# Tuning an antibody Fv against a bS18 acetyltransferase

The target is the [ribosomal protein bS18]-alanine N-acetyltransferase from Proteinivorax, or possibly one domain of it. The site is a patch of strands, loops and helix that mixes hydrophobic and acidic side chains. Every structure and every change in binding here is computed, not measured.

Target sequence: MGQYTITPMEDRHISAVVDIEKAVFPNPWSRDAFEKEINENHLANYFVVLHNQKPIGFIGGWFILDECHITNVAVLPSYRRKGLAKKMIAALLELCRAKGVSSVTLEVRASNKGAQKLYKGAGFEVMGVRKAYYTDNNEDALLMWLTEL

Starting Fv: VH: EVQLQESGPSLVKPSQTLSLTCSVTGDSITNNLWSWIRKFPGNKLEYMGYILFGPYNNYHPSLKSRISITRDTSKNQYYLQLNSVTTEDTATYYCARAYYDYWGQGTSVTVSS VL: DIVLTQSPATLSVTPGDSVSLSCRASQSVGKLLHWYQQKSHESPRLLIKYASTRMSGIPSRFSGSGSGTDFTLSINSVETEDFGMYFCQQSIFPPYTFGGGTKLEIK

Co-folded model of the target and the binder:
């Protein structure tokens, strides 16, 4: 059904995005961080997924020359298991192709098997481990790459 | 055209802090990833780390306890601070944009008593 | 850490010869492998990014190929200005690493 819309993130979305961030992540970005990311970071490309005009998930990344470094992927728990994260990843990858980006990378918690499975299904591979990357609990990050986009 | 220029002391005593500046023209340091790389005697290159917009950085694990990369967007400059240096930190230090499409000229730093 | 092994360590050639420089990675780096030239007392100069994309202003006699673990920098008809050090570098997994270099010298 066409009741979900993916659109570029704008200032009017930030309040809802901050709420999503707080609901999903243990070390959420601040409102000020999202405002600076959207308005001042020239590398940033962010999308929201809307349900009835309300943001219920988002994705973003930094386009650095021929690479995209995904910074955030989040969907409210009540909207999960509907393929929305997969759709957001697909939308970002489409923009990457249009802008000549050839590779995409991200970090994901070693304990987050759901996200790892999602990224593997999108063509990402684990290429290494960044030890004690997450400062809240000293958890390792898996470094994943999608090469040859 | 993007240009990068390193500046700082050429001689530092062991246990002191090495501080270097990279001055950038032709691009804003808010637009890209900005790196420090060093070349040891014997032609071994080592990637030290980078800084992005805001507090984002990435440091070589062996340097993480003593390295800091910071910036001043109003001066379009970014900085390397390396604490507690030893003679093993003697090298030519380069600043570089992104994945190295523009490099500075390099600055030679000797750590000696 | 991803180890990049360059061979040969030294390559002596006559101007006009065509040469190939090898870089082998200890694990796959996809196409995120870059080639640099460094002449004495100069900074490194990026020649080829992403295995095969020649940078603007680099002569067409330089080309790169490969993916995964095996990469080649080719120089067709070497000129006297081409001698110096050549380094490969991977940018897929931190810490980013460089090869030990190949010295290209005129015979």
């Amino acid at each position: 059904m066409g009741q979900y819309t993916i659109t570029p993130m704008e200032d009017r979305h930030i309040s809802a995005v901050v709420d999503i961030e707080k609901a999903v992540f243990p070390n959420p970005w601040s409102r000020d961080a999202f405002e600076k990311e959207i308005n001042e970071n020239h590398l940033a490309n962010y999308f929201v997924v809307l349900h009835n005009q309300k943001p219920i998930g988002f994705i973003g990344g930094w386009f650095i020359l021929d690479e995209c470094h995904i910074t955030n992927v989040a969907v409210l728990p009540s909207y999960r298991r509907k393929g929305l994260a997969k759709k957001m990843i697909a939308a970002l990858l489409e923009l990457c192709r249009a802008k000549g980006v050839s590779s995409v990378t991200l970090e994901v918690r070693a304990s987050n098997k759901g996200a790892q499975k999602l990224y593997k299904g999108a063509g990402f591979e684990v290429m290494g481990v960044r030890k004690a990357y997450y400062t809240d609990n000293n958890e390792d990050a898996l470094l994943m790459w999608l090469t040859e986009l | 055209e993007v240009q990068l220029q390193e500046s700082g002391p050429s001689l530092v005593k062991p246990s002191q802090t090495l501080s270097l500046t990279c001055s950038v023209t032709g691009d804003s340091i808010t637009n890209n990833l900005w790196s420090w790389i060093r070349k040891f005697p014997g032609n071994k290159l080592e990637y030290m780390g980078y800084i992005l917009f805001g507090p984002y950085n990435n440091y070589h694990p062996s340097l993480k306890s003593r390295i800091s990369i910071t910036r001043d967007t109003s001066k379009n400059q970014y900085y390397l601070q390396l604490n507690s240096v030893t003679t093993e930190d003697t090298a030519t230090y380069y600043c570089a944009r992104a994945y190295y499409d523009y490099w500075g000229q390099g600055t030679s730093v000797t750590v000696s008593s | 850490d991803i180890v990049l092994t360059q061979s040969p360590a030294t390559l002596s050639v006559t101007p006009g010869d065509s040469v190939s420089l090898s870089c082998r990675a200890s694990q796959s780096v996809g196409k995120l492998l870059h080639w640099y030239q460094q002449k004495s007392h100069e900074s490194p100069r990026l020649l080829i990014k992403y295995a095969s994309t020649r940078m603007s202003g680099i002569p067409s006699r330089f080309s790169g190929s490969g993916s995964g673990t095996d990469f080649t920098l080719s120089i067709n008809s070497v000129e006297t200005e081409d001698f110096g050090m050549y380094f490969c570098q991977q940018s897929i997994f931190p810490p980013y690493t460089f090869g030990g270099g190949t010295k290209l010298e005129i015979k």

Binder residues carry HC or LC for the heavy or light chain, and unprefixed residues belong to the target. Numbering is sequential along each chain. At the start, the HC meets the target around W62 and I64, the LC reaches D66 and W145, and both touch E67. Each variant is compared with the baseline, the best design so far.

## 1. What does LC K49T + LC Y50W do to affinity?

Predicted affinity falls sharply. In the baseline, LC K49 forms a salt bridge with D66, and LC Y50 rests against D66 and E67. The variant cannot be placed reliably, so its contacts are unknown. Removing a positive charge and enlarging the neighboring ring may both be costly beside these acids.

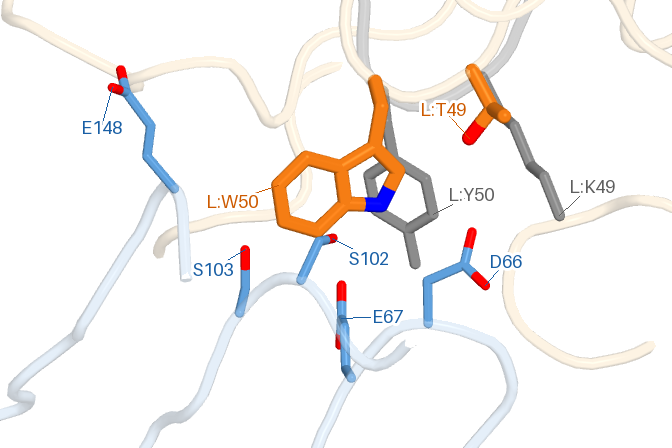
LC K49T + LC Y50W laid onto the earlier pose near D66 and E67, with old side chains gray, new ones orange and target residues blue. Here and below, any dashes link polar atoms that lie close in one sampled model; the text goes by what most predictions agree on, which may be fewer bonds.

## 2. Is LC F93V worth keeping?

Yes, predicted binding improves, and this becomes the baseline. The phenylalanine lay against G128, V129 and L143, while valine keeps only L143. However, LC P94 now reaches R130 and HC Y99 reaches L65. A smaller hydrophobic side chain may let the surrounding loops settle closer.

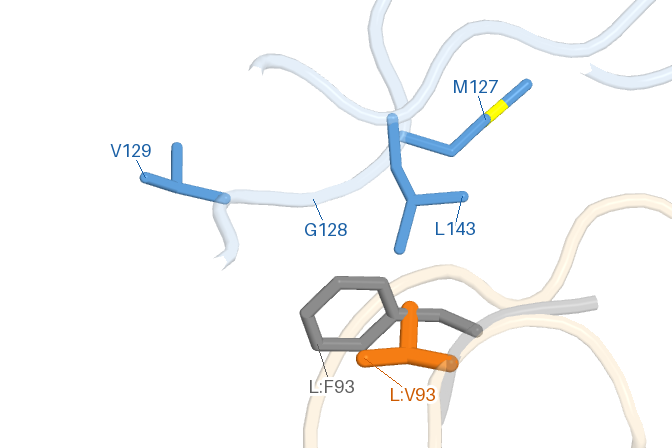
LC F93V with M127, G128, V129 and L143.

## 3. Should HC Y99W + LC S91R bind worse than the baseline?

No, it is predicted to bind better, and both mutations carry forward. LC S91 only grazed W145, whereas arginine forms a salt bridge with E67. Tryptophan at HC 99 preserves the I64 contact and the hydrogen bond to E67, but gives up L65 and the bond to H69. HC N31 gains a hydrogen bond to H42. The new charge pair is an appealing explanation, though neither mutation is tested alone.

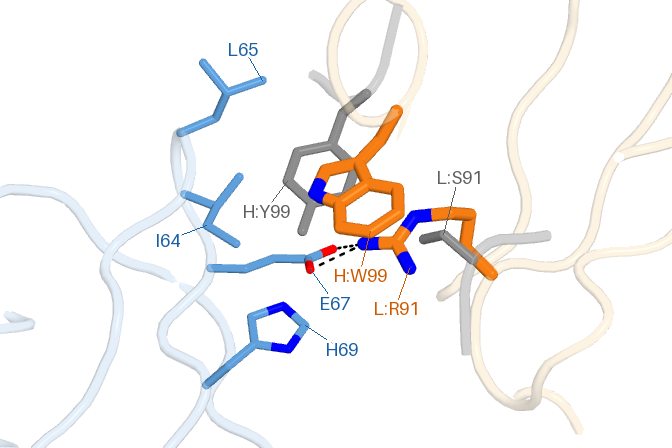
HC Y99W + LC S91R with I64, L65, E67 and H69.

## 4. What's the verdict on HC T30N + LC K49Y + LC Y50F?

Unfavorable: modelled binding weakens, so the baseline stays. Tyrosine at LC 49 loses the D66 salt bridge. LC Y50 was hydrogen bonding to D66 and E67, but phenylalanine has no hydroxyl and sits against W145 instead. HC N30 makes fuller contact with H42, while LC I92 loses its backbone hydrogen bond to W145. The missing polar contacts probably outweigh the new packing.

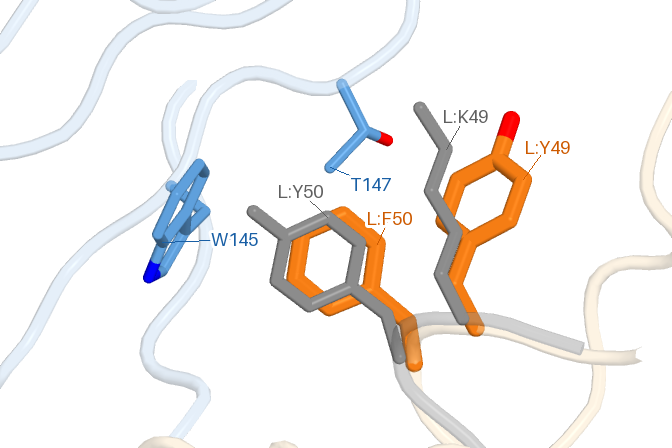
LC K49Y + LC Y50F near W145 and T147, with the old binder laid onto the new pose.

## 5. How does HC T30S + HC A98V + HC W99I affect affinity?

It lowers predicted affinity and is set aside. HC 30 remains at the fringe. In CDR-H3, valine at HC 98 trades L65 for I64, while isoleucine at HC 99 touches only L65. Isoleucine has neither tryptophan's broad face nor its ring NH, so losing the packing and hydrogen bond at E67 is a plausible cost.

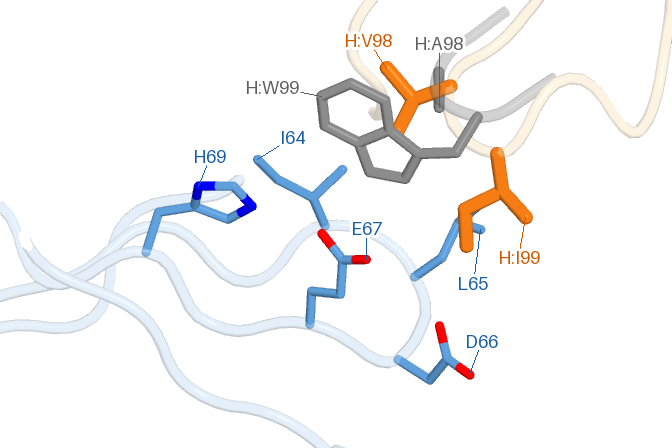
HC A98V + HC W99I with I64, L65, D66, E67 and H69.

## 6. Would LC I92R be worth adopting?

No, computed binding drops steeply. Isoleucine nestles against M127 and W145, and its backbone hydrogen bonds to W145. Arginine loses that bond and merely brushes M127, G128 and L143. This lone mutation suggests that the hydrophobic patch is a poor home for a long, charged side chain.

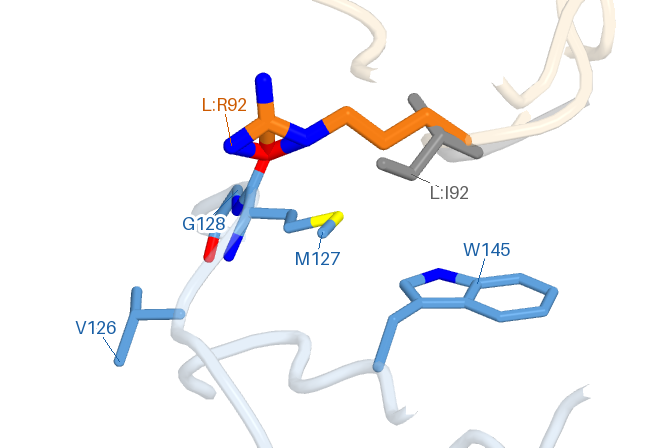
LC I92R with V126, M127, G128 and W145.

## 7. Should HC L33T + HC L52W + HC D101T bind worse than the baseline?

Yes, it is predicted to, and the baseline holds. HC 33 still touches I64, and HC 101 still skims L65. Tryptophan at HC 52 keeps W62 and exchanges L43 for I64 and H69. Meanwhile, the hydrogen bonds from HC W99 to E67 and HC N31 to H42 disappear. The larger ring may be displacing its neighbors.

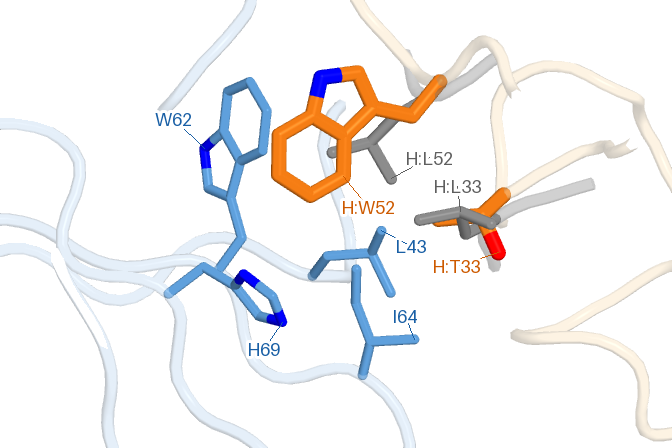
HC L33T + HC L52W with L43, W62, I64 and H69.

## 8. Where does HC L52D come out?

Ahead: predicted binding is stronger, making this the baseline. Leucine touched L43 and W62, whereas aspartate touches only W62, and the pose shifts. HC F53 leaves E40 and gains W62, while HC Y56 moves from W62 to Y133 and Y134. Aspartate makes no salt bridge, so the benefit may come from the way this short, polar residue lets CDR-H2 sit.

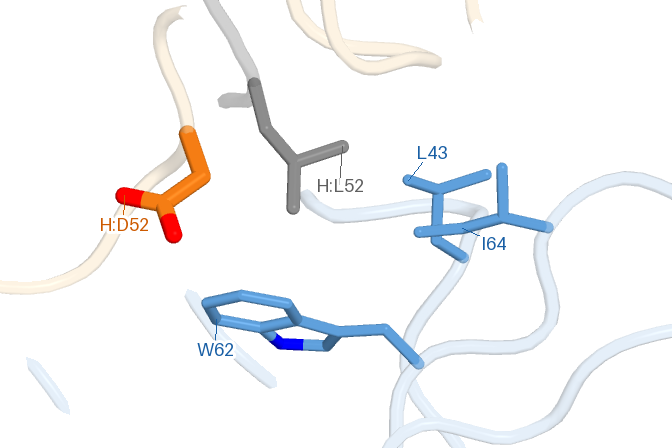
HC L52D with L43, W62 and I64.

## 9. What happens to affinity with HC W99L + LC I92G + LC P94M?

It falls in the prediction, so none is kept. Leucine at HC 99 retains L65 and E67 but loses I64, H69 and the E67 hydrogen bond. Glycine at LC 92 keeps the backbone bond to W145, yet has no side chain to cover M127 and W145. Methionine at LC 94 meets R130, as proline did. Thinner packing at two places likely explains the decline.

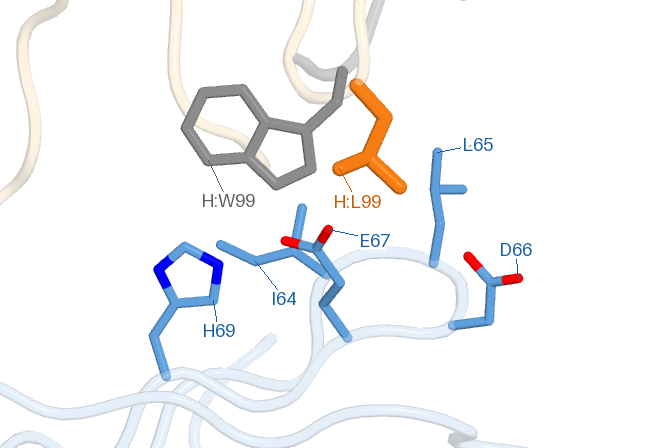
HC W99L with I64, L65, D66, E67 and H69.

## 10. Does HC Y50R + HC Y56E + LC Y50F earn a place?

No, predicted binding is much weaker. HC 50 loses its faint contact with R130, and HC 56 leaves Y133 and Y134. Phenylalanine at LC 50 again turns to W145, now also touching T147, and gives up the hydrogen bonds to E67 and the D66 backbone. The pose shifts, and LC K49 loses its packing against L65 and D66. The hydroxyl is a suspect again, though the HC mutations may contribute.

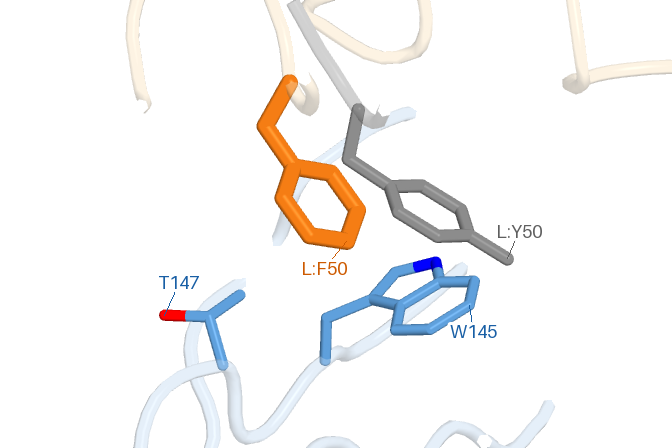
LC Y50F near W145 and T147, with the old binder laid onto the new pose.

## 11. Is HC F53H + HC N58P + LC L32N expected to bind worse?

Yes, it is predicted to trail the baseline and is dropped. Histidine at HC 53 keeps W62 but loses N41. Proline at HC 58 gives up light contacts with R130 and Y133, and asparagine at LC 32 only grazes W145, where leucine packed. The pose also moves. Making two hydrophobic contact residues polar may loosen the fit.

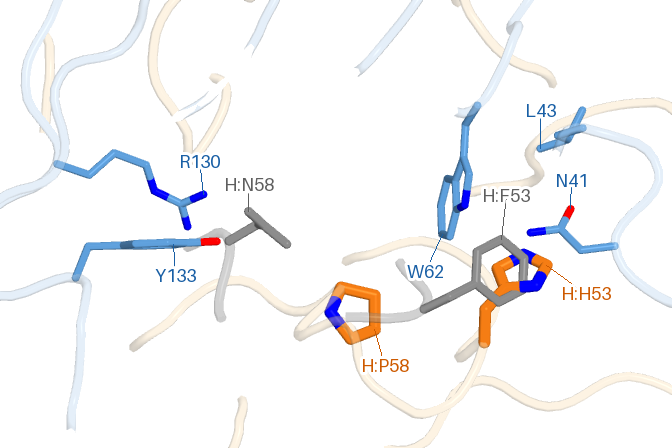
HC F53H + HC N58P with N41, L43, W62, R130 and Y133.

## 12. What's the binding verdict on LC Q27I?

Indifferent: the prediction shows no real change, and glutamine stays. This CDR-L1 residue only brushed M127, and isoleucine makes no lasting contact. LC R91 adds some packing against E67, to no evident benefit. A hydrophobic side chain seems to offer little this far out.

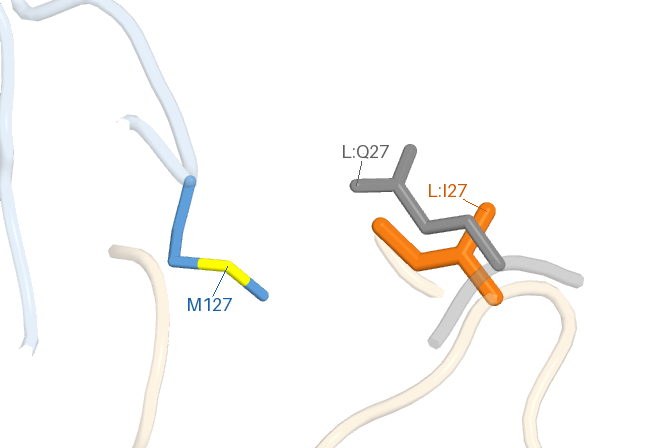
LC Q27I with M127.

## 13. What does HC N31D + LC Y50E + LC I92L do to affinity?

It reduces modelled affinity, leaving the baseline in place. Aspartate at HC 31 adds a hydrogen bond to H42. However, glutamate at LC 50 replaces tyrosine's packing and hydrogen bonds with a negative charge beside D66 and E67, where repulsion is likely. Leucine at LC 92 still covers M127 and W145, but the backbone bond to W145 is gone.

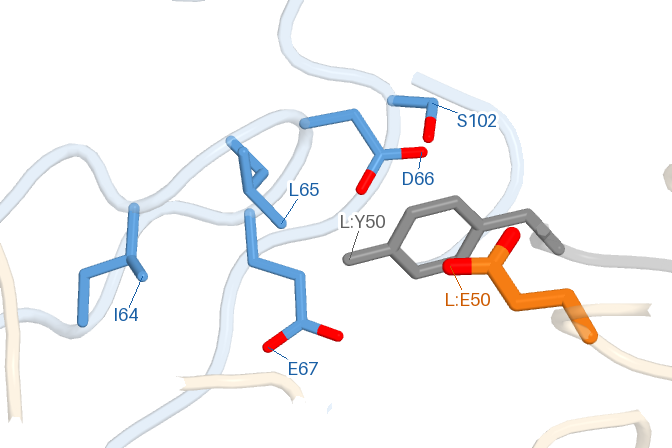
LC Y50E with I64, L65, D66, E67 and S102.

## 14. Is HC Y100T worth keeping on its own?

No, predicted binding declines. Neither residue at this CDR-H3 position makes sustained contact with the target. Even so, LC K49 and LC Y50 lose L65, and LC Y50 loses its hydrogen bond to the D66 backbone. The effect appears indirect, perhaps through altered support for those LC residues.

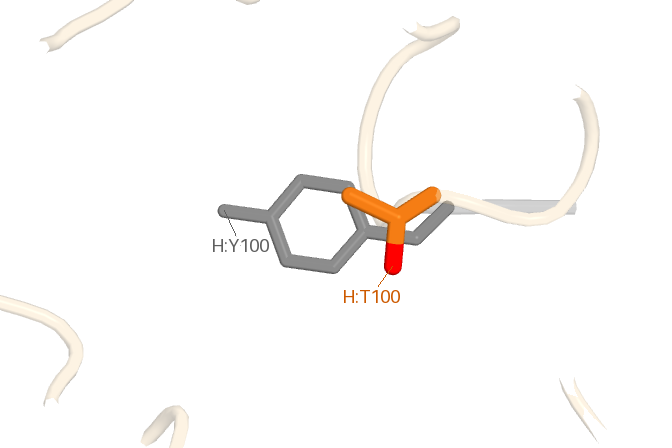
HC Y100T, with no target residue close enough to draw.

## 15. Should HC P55E + HC Y56N + HC Y100T bind worse than the baseline?

No, it is expected to bind better, and all three mutations carry forward. None of the new residues holds a contact with the target, and HC 56 gives up Y133 and Y134. Instead, HC F53 gains K36 and E40, perhaps because CDR-H2 settles differently. Since HC Y100T alone was unfavorable, the two CDR-H2 mutations appear to more than offset it, though their contributions cannot be separated.

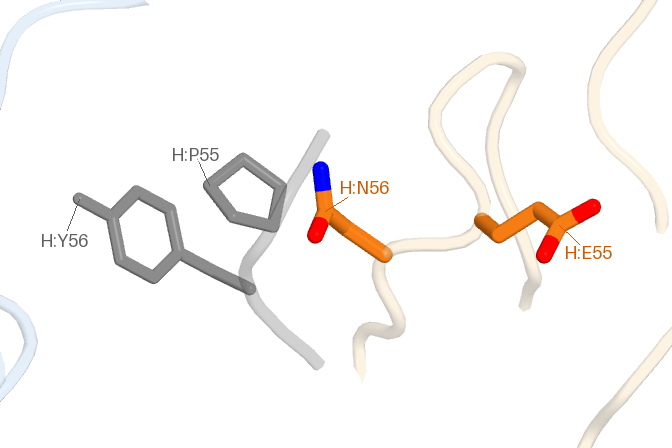
HC P55E + HC Y56N, with the old binder laid onto the new pose and no target residue close enough to draw.

## 16. How does HC N31R + LC Y50H fare?

Poorly: predicted binding is far weaker, and both are discarded. Arginine at HC 31 still touches H42 but loses the hydrogen bond. Histidine at LC 50 bonds to D66 and S102, yet lets go of L65 and E67. HC F53 also loses W62. The new hydrogen bonds apparently cannot make up for these losses.

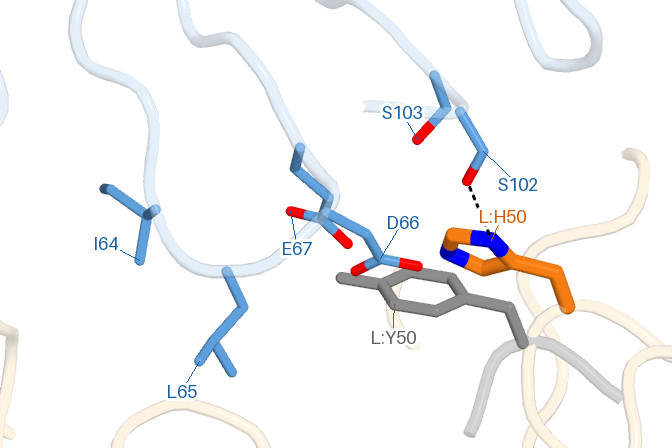
LC Y50H with I64, L65, D66, E67, S102 and S103.

## 17. How does HC D52V + LC V93T change affinity?

Computed affinity drops sharply, so the baseline stands. Valine at HC 52 touches W62, as aspartate did. Threonine at LC 93 is about valine's size but polar, and it leaves M127, G128 and L143 to barely reach R130. HC L33 and LC K49 lose packing too. A hydroxyl may suit that hydrophobic patch badly, though removing the aspartate could also matter.

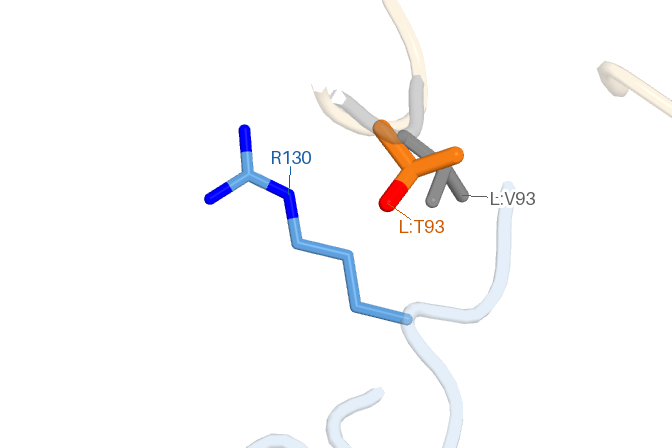
LC V93T near R130, with the old binder laid onto the new pose.

## What this target wants from a binder

The best design is variant 15, with a confidently modelled interface and far better predicted binding than the start. It carries HC L52D + HC P55E + HC Y56N + HC Y99W + HC Y100T + LC S91R + LC F93V.

Final Fv: VH: EVQLQESGPSLVKPSQTLSLTCSVTGDSITNNLWSWIRKFPGNKLEYMGYIDFGENNNYHPSLKSRISITRDTSKNQYYLQLNSVTTEDTATYYCARAWTDYWGQGTSVTVSS VL: DIVLTQSPATLSVTPGDSVSLSCRASQSVGKLLHWYQQKSHESPRLLIKYASTRMSGIPSRFSGSGSGTDFTLSINSVETEDFGMYFCQQRIVPPYTFGGGTKLEIK

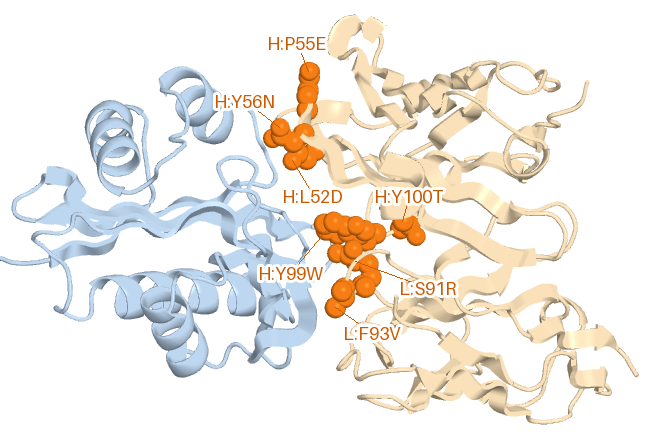
The final complex, with the target pale blue, the binder pale orange and side chains that differ from the start as orange spheres.

At D66 and E67, the predictions favor positive charges at LC K49 and LC R91, together with the ring and hydroxyl of LC Y50. Every variant replacing that tyrosine does worse, although each carries other mutations. Over M127, L143 and W145, they favor medium-sized hydrophobic residues: LC L32, LC I92 and LC V93.

On the HC, they favor a broad aromatic at HC W99 against I64, E67 and H69, with HC F53 spanning K36, E40, N41 and W62. Short, polar HC D52 suits the spot beside W62, while HC L33 covers W62 and I64 and HC N31 hydrogen bonds to H42.

The predictions argue against an acid facing D66 and E67, arginine or glycine at LC 92, a polar residue at LC 93, and aliphatic replacements at HC 99.